Designing an antibody against a glutaredoxin domain

How can one antibody grip a surface that mixes greasy side chains with charges and exposed backbone? Nonpolar groups favor burial, while polar groups need new partners for the water they give up. That is the problem posed by this site on a glutaredoxin domain-containing protein from Planctomycetota.

Target sequence: MNPTGELLVFTQETCPKCDEAKKKLKAAGMEYKEIRVDTIEGRAEFALHISSINTTPAFYYNGAEYRKVEDVLKQRGK

Starting antibody variable domains: VH: QVHLQQSGAELLRPGTSVKMSCKASGYNTLIYRMGWTKQRPGHGLEWIGDIIIITGKTNYNEKFKGKATLTADKSSSTAYMQFSSLTSEDSAIYYCARATPDYFGLGTFAYWGQGTSVTVSS VL: DIILTQDELSNPVTSGESVSISCRSSKSLLDDDGDKQFNWFLQRPGQSPQLLIYLVSTRASGVSDRFSGSGSGTDFTLEISRVKAEDVGVYYCQQVLERPYTFGGGTKLEIK

Here is the predicted structure of the unmutated complex.
Amino acid sequence: MNPTGELLVFTQETCPKCDEAKKKLKAAGMEYKEIRVDTIEGRAEFALHISSINTTPAFYYNGAEYRKVEDVLKQRGK
Amino acid sequence: QVHLQQSGAELLRPGTSVKMSCKASGYNTLIYRMGWTKQRPGHGLEWIGDIIIITGKTNYNEKFKGKATLTADKSSSTAYMQFSSLTSEDSAIYYCARATPDYFGLGTFAYWGQGTSVTVSS
Amino acid sequence: DIILTQDELSNPVTSGESVSISCRSSKSLLDDDGDKQFNWFLQRPGQSPQLLIYLVSTRASGVSDRFSGSGSGTDFTLEISRVKAEDVGVYYCQQVLERPYTFGGGTKLEIK
């Protein structure tokens, strides 16, 4: 189980949507841990946190998974 | 090398239940999604749902919620699918399949079991 | 649910010819994010489905370069060059863009 308050961002190589999401997080001042699913270790982390999402980027925050960075930003401060 | 061994054929009566299995062997089998697909003659292929063996987390096709239950046993690398309240419409071949290791194909199933034939008769 | 429609081939195919198999989607599979979650499978008689193509045009491991996929939006095509006896079976398209994942009804390839 990921610690409360840590945002995990699952990404892969050559992913414009991943790059855009990271820019939005940086602009919002939201810290995160990037996990590359194009590694065995990252794919294992993905499996441990993400069950329903088949695309990157994917986000895990406060016990829930998200497809869109905007939905993660809405959870900030809760 | 990935290999999926499914349980044997089942002949069942309406109103009963069945639990079929899919044992995975090969490297990294616990971390990739294991999907289930139904094939009836003349009806093609229907995705039922999937499960990650190491976590037990599931996704279901809404059509099969309440009908199918997906579980897993990580110690034996085995996925299970149980059908309840069987009818003749559940007569089909059921396949398990494991997702591709390719990180670009996260939802795509590359390795398939041999299928489990289920026949529901009165 | 996204409905995928495959046409029948009107006639058996002569060995050595090329054939095109089409698949049309009820909804564009090109979203704002550019995802290409579209696959082709072959099911030979008496066998389990075999993944041929994923991500629209990427051949699965061990699949002959005689198979190529293309398309975008709602229209997708599988091309099979120099058709052989081993290509006989039913070809299914599949979208995995959004749940429930759905398959086309299948296109049967027969050789005369």
């Amino acid at each position: 189980m990921n610690p409360t308050g840590e945002l995990l961002v699952f990404t892969q190589e050559t992913c414009p949507k991943c790059d855009e999401a990271k820019k939005k997080l940086k602009a919002a001042g939201m810290e995160y841990k990037e996990i590359r699913v194009d590694t065995i270790e990252g794919r294992a982390e993905f499996a441990l946190h993400i069950s329903s999402i088949n695309t990157t980027p994917a986000f895990y925050y406060n016990g829930a998974e998200y497809r869109k960075v905007e939905d993660v930003l809405k959870q900030r401060g809760k | 090398q990935v290999h999926l061994q499914q349980s044997g054929a089942e002949l069942l009566r309406p109103g009963t239940s069945v639990k079929m299995s899919c044992k995975a062997s090969g490297y990294n089998t616990l971390i990739y999604r294991m999907g289930w697909t139904k094939q009836r003659p003349g009806h093609g292929l229907e995705w039922i749902g999937d499960i990650i063996i190491i976590t037990g987390k599931t996704n279901y096709n809404e059509k099969f919620k309440g009908k199918a239950t997906l579980t897993a046993d990580k110690s034996s690398s085995t996925a299970y699918m149980q059908f309840s309240s069987l009818t003749s419409e559940d007569s089909a071949i059921y396949y398990c399949a494991r997702a591709t290791p390719d990180y670009f194909g996260l939802g795509t199933f590359a390795y398939w079991g041999q299928g489990t034939s289920v026949t529901v008769s009165s | 649910d996204i409905i995928l429609t495959q046409d029948e081939l009107s006639n058996p195919v002569t060995s050595g010819e090329s054939v095109s198999i089409s698949c049309r989607s009820s909804k564009s599979l090109l979203d704002d994010d550019g995802d290409k979650q579209f696959n082709w499978f072959l099911q030979r008689p008496g066998q389990s489905p075999q993944l041929l193509i994923y991500l629209v045009s990427t051949r699965a491991s061990g699949v002959s370069d005689r198979f190529s996929g293309s398309g975008s939006g709602t229209d997708f095509t599988l091309e099979i060059s120099r058709v052989k006896a081993e290509d006989v079976g039913v070809y299914y398209c599949q979208q995995v863009l959004e749940r429930p994942y759905t398959f086309g009804g299948g296109t049967k390839l027969e050789i005369k």

The prefixes H: and L: mark the binder's heavy and light chains, and unprefixed residues belong to the target. Numbering is sequential along each chain. Every structure and binding effect here comes from computation, not measurement. Each variant is built from and compared with the working design, the best so far.

1. What happens with histidine in place of H:Asn59 and lysine in place of H:Pro101? Prediction: the variant comes out behind. H:Asn59, in CDR-H2, hydrogen-bonds to the Ser51 backbone, while the backbone of H:Pro101, in CDR-H3, bonds to Arg43. The variant cannot be placed reliably on the target, and neither substitution can be blamed alone.

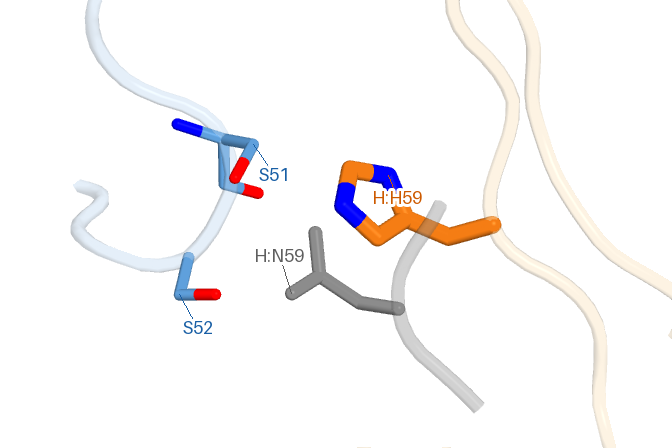
Histidine in place of H:Asn59 near Ser51 and Ser52, with the old side chain gray, the new one orange and target residues blue. Throughout, dashed lines are the polar contacts of just the one model drawn; the discussion ignores those that don't recur across predictions.

2. What about histidine in place of H:Gly107, in CDR-H3? Prediction: computed affinity decreases. The glycine only grazes Asn54, and the histidine's position is uncertain. The loop may need glycine's small size or backbone freedom.

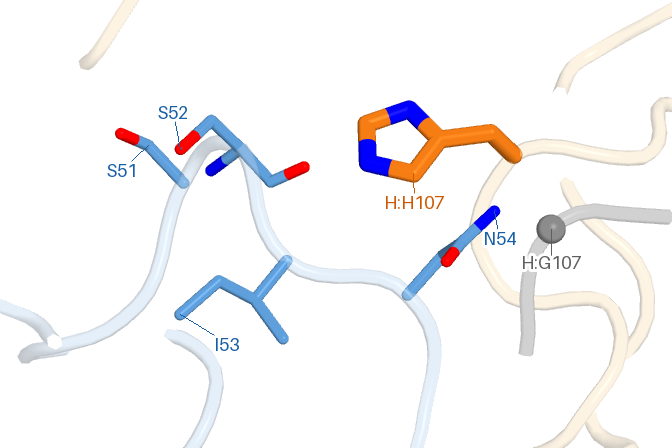
Histidine in place of H:Gly107, with target residues Ser51 to Asn54.

3. How does asparagine fare in place of L:Asp33, in CDR-L1? Prediction: it comes out about level, so aspartate stays. A salt bridge to Lys17 gives way to hydrogen bonds with the backbone of Lys17 and Thr56, and H:Leu106 loses its contact with Thr55. The gains and losses plausibly cancel.

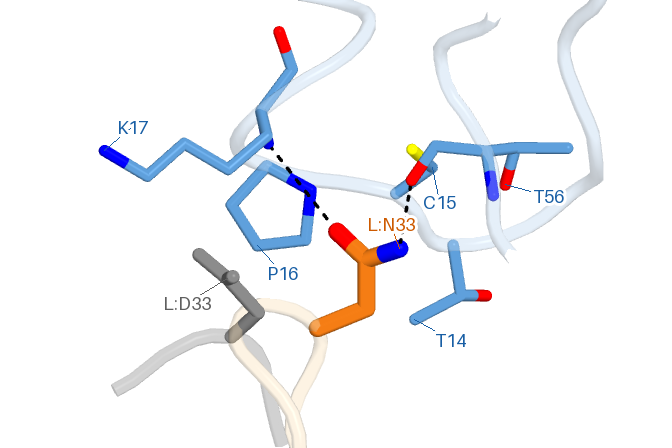
Asparagine in place of L:Asp33 near Lys17 and Thr56, with the old binder laid onto the new pose.

4. What does tryptophan do in place of H:Tyr32, in CDR-H1? Prediction: the variant falls behind. Tyrosine lies against Arg43, a common pairing of aromatic ring and arginine. The larger ring may not fit there, although no dependable model of the complex emerges to show this.

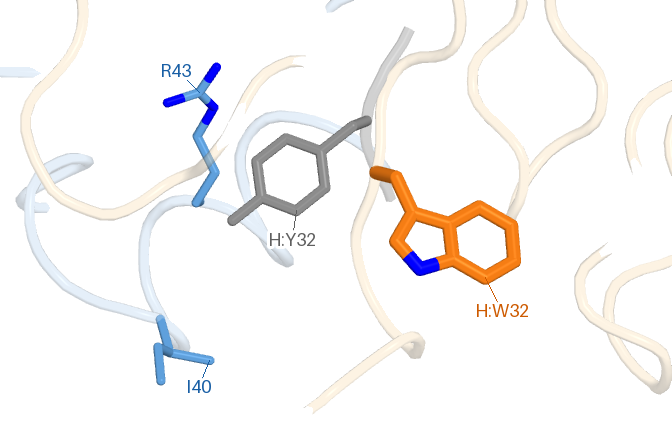
Tryptophan in place of H:Tyr32, with Ile40 and Arg43.

5. And asparagine in place of L:Asp35, in CDR-L1? Prediction: expected affinity decreases. Aspartate forms a salt bridge with Lys17, which a neutral amide cannot do. Lost charge is only a tentative explanation, since the variant's binding geometry is unresolved.

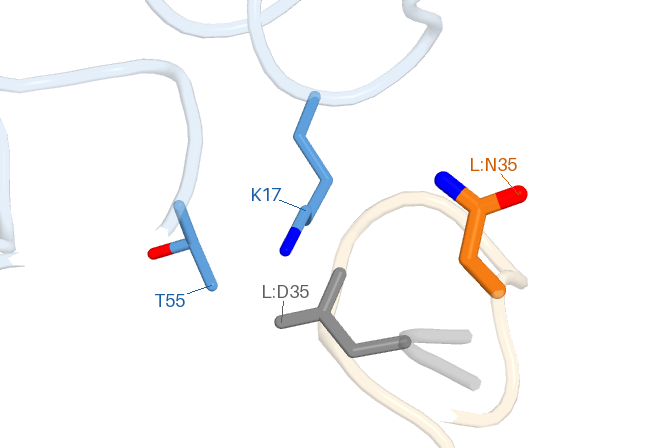
Asparagine in place of L:Asp35 near Lys17 and Thr55, with the variant laid onto the earlier pose.

6. What follows from phenylalanine in place of H:Ile52, in CDR-H2? Prediction: the variant comes out ahead and becomes the working design. Isoleucine rests on Ala47, whereas phenylalanine also reaches Phe46. The ring probably covers more of this helix's nonpolar face.

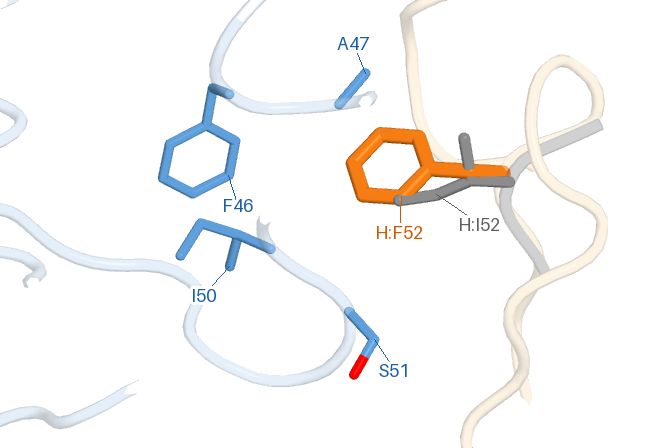
Phenylalanine in place of H:Ile52, with Phe46, Ala47, Ile50 and Ser51.

7. How does threonine do in place of L:Asp35? Prediction: modelled affinity is about unchanged, and aspartate is kept. In the current working design the aspartate has no persistent target contact, and threonine merely brushes Thr55. Unlike in variant 5, there is no steady salt bridge to lose, which may explain the difference.

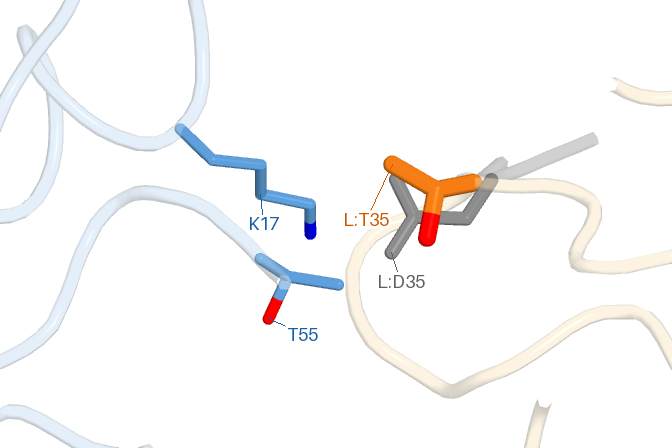
Threonine in place of L:Asp35, with Lys17 and Thr55.

8. What about asparagine in place of L:Tyr101, in CDR-L3? Prediction: the designs roughly tie, and tyrosine stays. Its hydrogen bond to Asn54 disappears, and asparagine finds no lasting partner on the target. A new salt bridge between L:Asp31 and Lys17 may compensate.

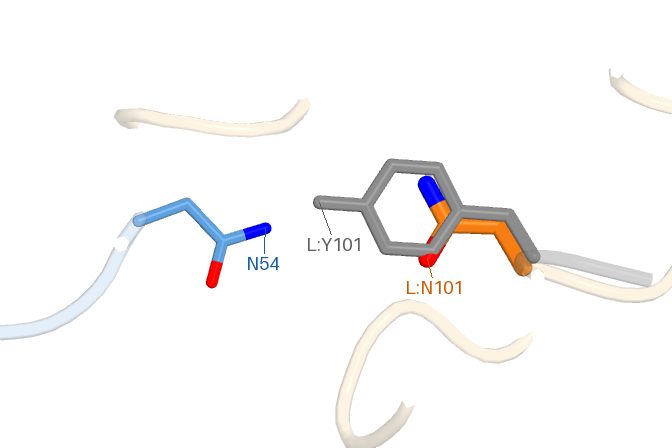
Asparagine in place of L:Tyr101, with Asn54.

9. What does serine do in place of H:Thr100, in CDR-H3? Prediction: computed affinity holds about steady, and threonine remains. Both residues hydrogen-bond to Arg43 through their own backbone, so threonine's extra methyl group seems to matter little.

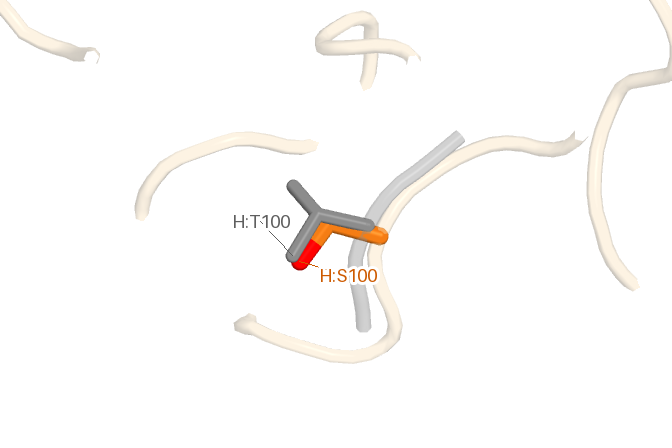
Serine in place of H:Thr100, with no target residue near enough to draw.

10. And leucine in place of L:Val96, in CDR-L3? Prediction: expected affinity increases, and leucine is carried forward. Valine only skims Asn54, and leucine makes no consistent target contact, so direct contacts do not explain the gain. L:Gln37 now meets Thr55, which suggests an indirect effect.

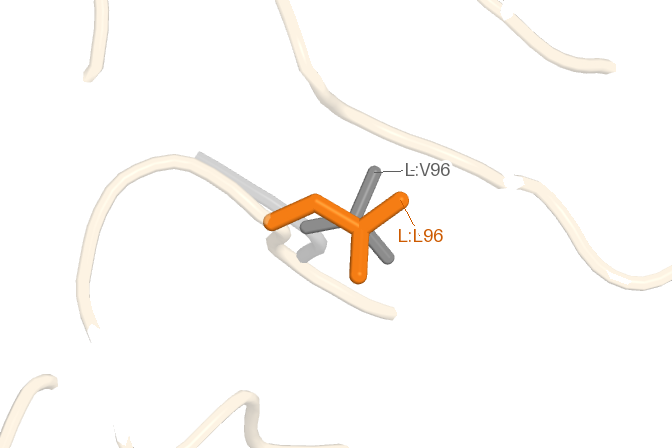
Leucine in place of L:Val96, with no target residue close enough to show.

11. What happens with lysine in place of H:Phe104, in CDR-H3? Prediction: the variant comes out far ahead and becomes the working design. Phenylalanine presses against Gln12, which lysine hardly reaches. Elsewhere, H:Arg33 gains contact with Asn54, H:Lys57 with His49 and H:Tyr103 with Gln12. H:Phe52 loses its packing against Ser51, H:Asn59 its bond to that residue's backbone, and L:Asp35 a salt bridge to Lys17 that had returned. A flexible, charged side chain may suit this polar loop better than a greasy ring, but the contacts do not account for so large a gain.

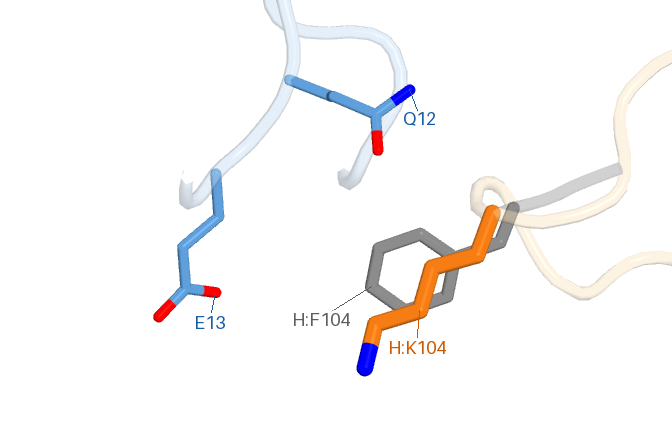
Lysine in place of H:Phe104, with Gln12 and Glu13.

12. What comes of leucine in place of H:Phe52 together with proline in place of H:Tyr103, in CDR-H3? Prediction: modelled affinity decreases sharply. Leucine keeps Ala47 but gives up Phe46 and Ile50. Proline keeps Val37 and Asp38 and trades packing against Gln12 for a hydrogen bond through its own backbone. H:Arg33 also loses contacts with Ile53 and Asn54, and H:Ile54 with Ala47. Poorer coverage of the nonpolar patch would agree with variant 6, but proline's rigidity could contribute too.

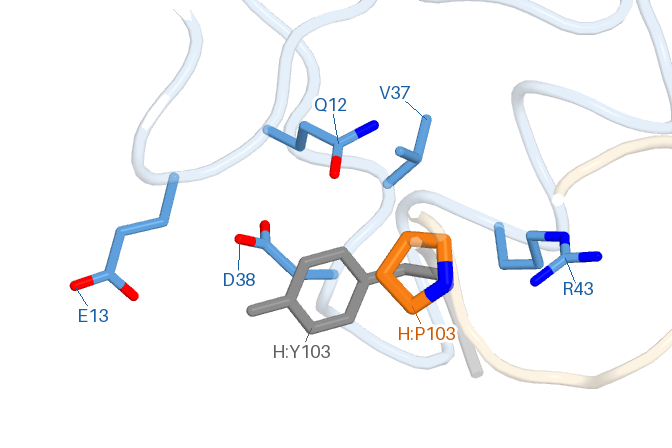
Proline in place of H:Tyr103, with Gln12, Val37 and Asp38.

13. How does phenylalanine fare in place of H:Leu106, in CDR-H3? Prediction: it comes out behind. Leucine nestles among Arg43, Phe46, Asn54 and Thr55. The ring keeps these and adds Thr56, while other binder residues gain hydrogen bonds to the backbone of His49, Ser51 and Ser52. These added contacts do not explain the decline, though the rigid ring may fit with strain.

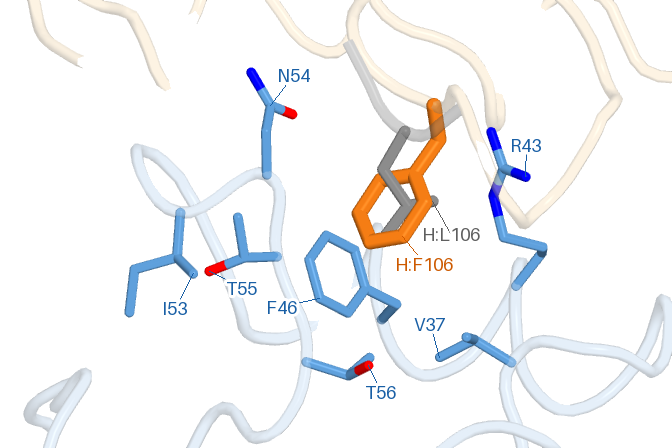
Phenylalanine in place of H:Leu106, with Arg43, Phe46 and Asn54 to Thr56.

14. What if glutamate in place of H:Asp102, in CDR-H3, accompanies phenylalanine in place of H:Leu106? Prediction: computed affinity decreases. Either acid only grazes Arg43. The ring adds Val37 to leucine's contacts, but H:Ile31 leaves Ile40, H:Phe52 leaves Ile50 and H:Lys57 leaves His49. Given variant 13, phenylalanine is the likelier cause, and glutamate does not rescue it.

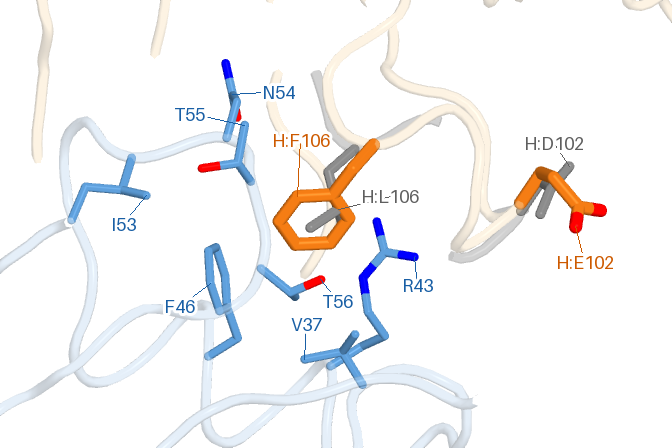
Phenylalanine in place of H:Leu106 and glutamate in place of H:Asp102, with Val37, Arg43, Phe46 and Asn54.

15. What about serine in place of H:Tyr103 together with asparagine in place of L:Asp33? Prediction: the variant comes out ahead, and both substitutions are kept. Serine still touches Val37 and Asp38, and it hydrogen-bonds to Gln12 through backbone and side chain where tyrosine only packed. Asparagine swaps the Lys17 salt bridge for bonds to the backbone of Lys17 and Thr56, and lies against Pro16 and Lys17. H:Lys104 now rests on Gln12 and bonds to the Thr14 backbone. Asparagine alone is neutral in variant 3, but that background differs, so the credit belongs to the pair.

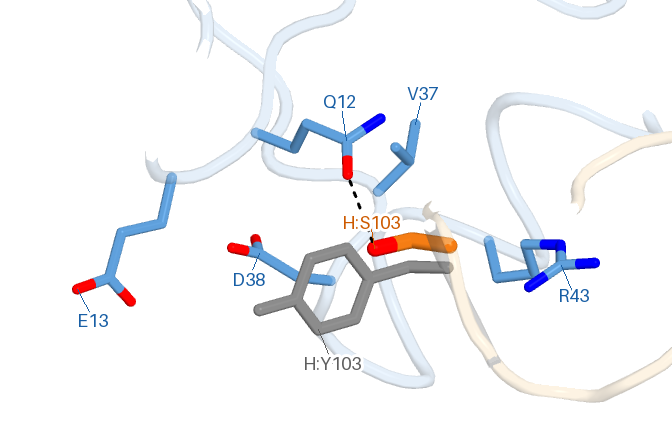
Serine in place of H:Tyr103, with Gln12, Val37 and Asp38.

Variant 15 is the best design overall, far ahead of the start in the prediction and with a confidently modelled interface. It carries H:Phe52, H:Ser103, H:Lys104, L:Asn33 and L:Leu96.

Final sequences: VH: QVHLQQSGAELLRPGTSVKMSCKASGYNTLIYRMGWTKQRPGHGLEWIGDIFIITGKTNYNEKFKGKATLTADKSSSTAYMQFSSLTSEDSAIYYCARATPDSKGLGTFAYWGQGTSVTVSS VL: DIILTQDELSNPVTSGESVSISCRSSKSLLDDNGDKQFNWFLQRPGQSPQLLIYLVSTRASGVSDRFSGSGSGTDFTLEISRVKAEDVGVYYCQQLLERPYTFGGGTKLEIK

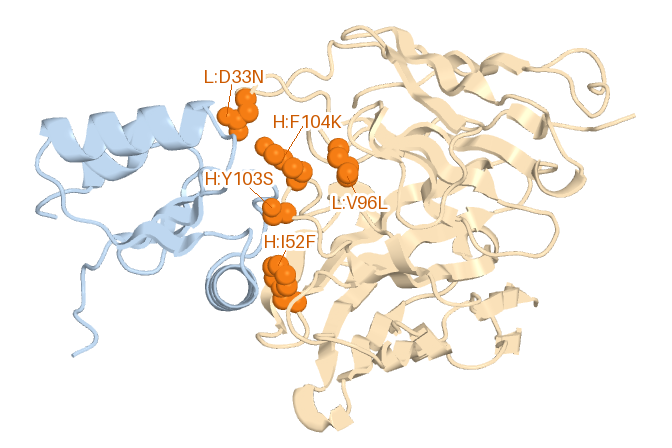
The final complex, with the target pale blue, the binder pale orange and the substituted side chains as orange spheres.

What does this target want from a binder? The predictions favor nonpolar cover for its helix: H:Ile31 and H:Tyr32 against Arg43, an aromatic ring at H:52 over Phe46, Ala47 and Ile50, and leucine at H:106. Arg43 also takes hydrogen bonds from the backbone of H:Thr100 and H:Pro101.

For the target's loops, they favor polar partners. These include lysine at H:104 and the combination of serine at H:103 beside Gln12 with asparagine at L:33 beside Lys17. H:Arg33 and L:Tyr101 bond to Asn54, although the tyrosine appears replaceable, and leucine at L:96 seems to help indirectly.

They disfavor tryptophan at H:32, phenylalanine at H:106, histidine at H:107 and, while it pairs with Lys17, neutralizing L:Asp35. They also disfavor histidine at H:59 with lysine at H:101, and especially leucine at H:52 with proline at H:103.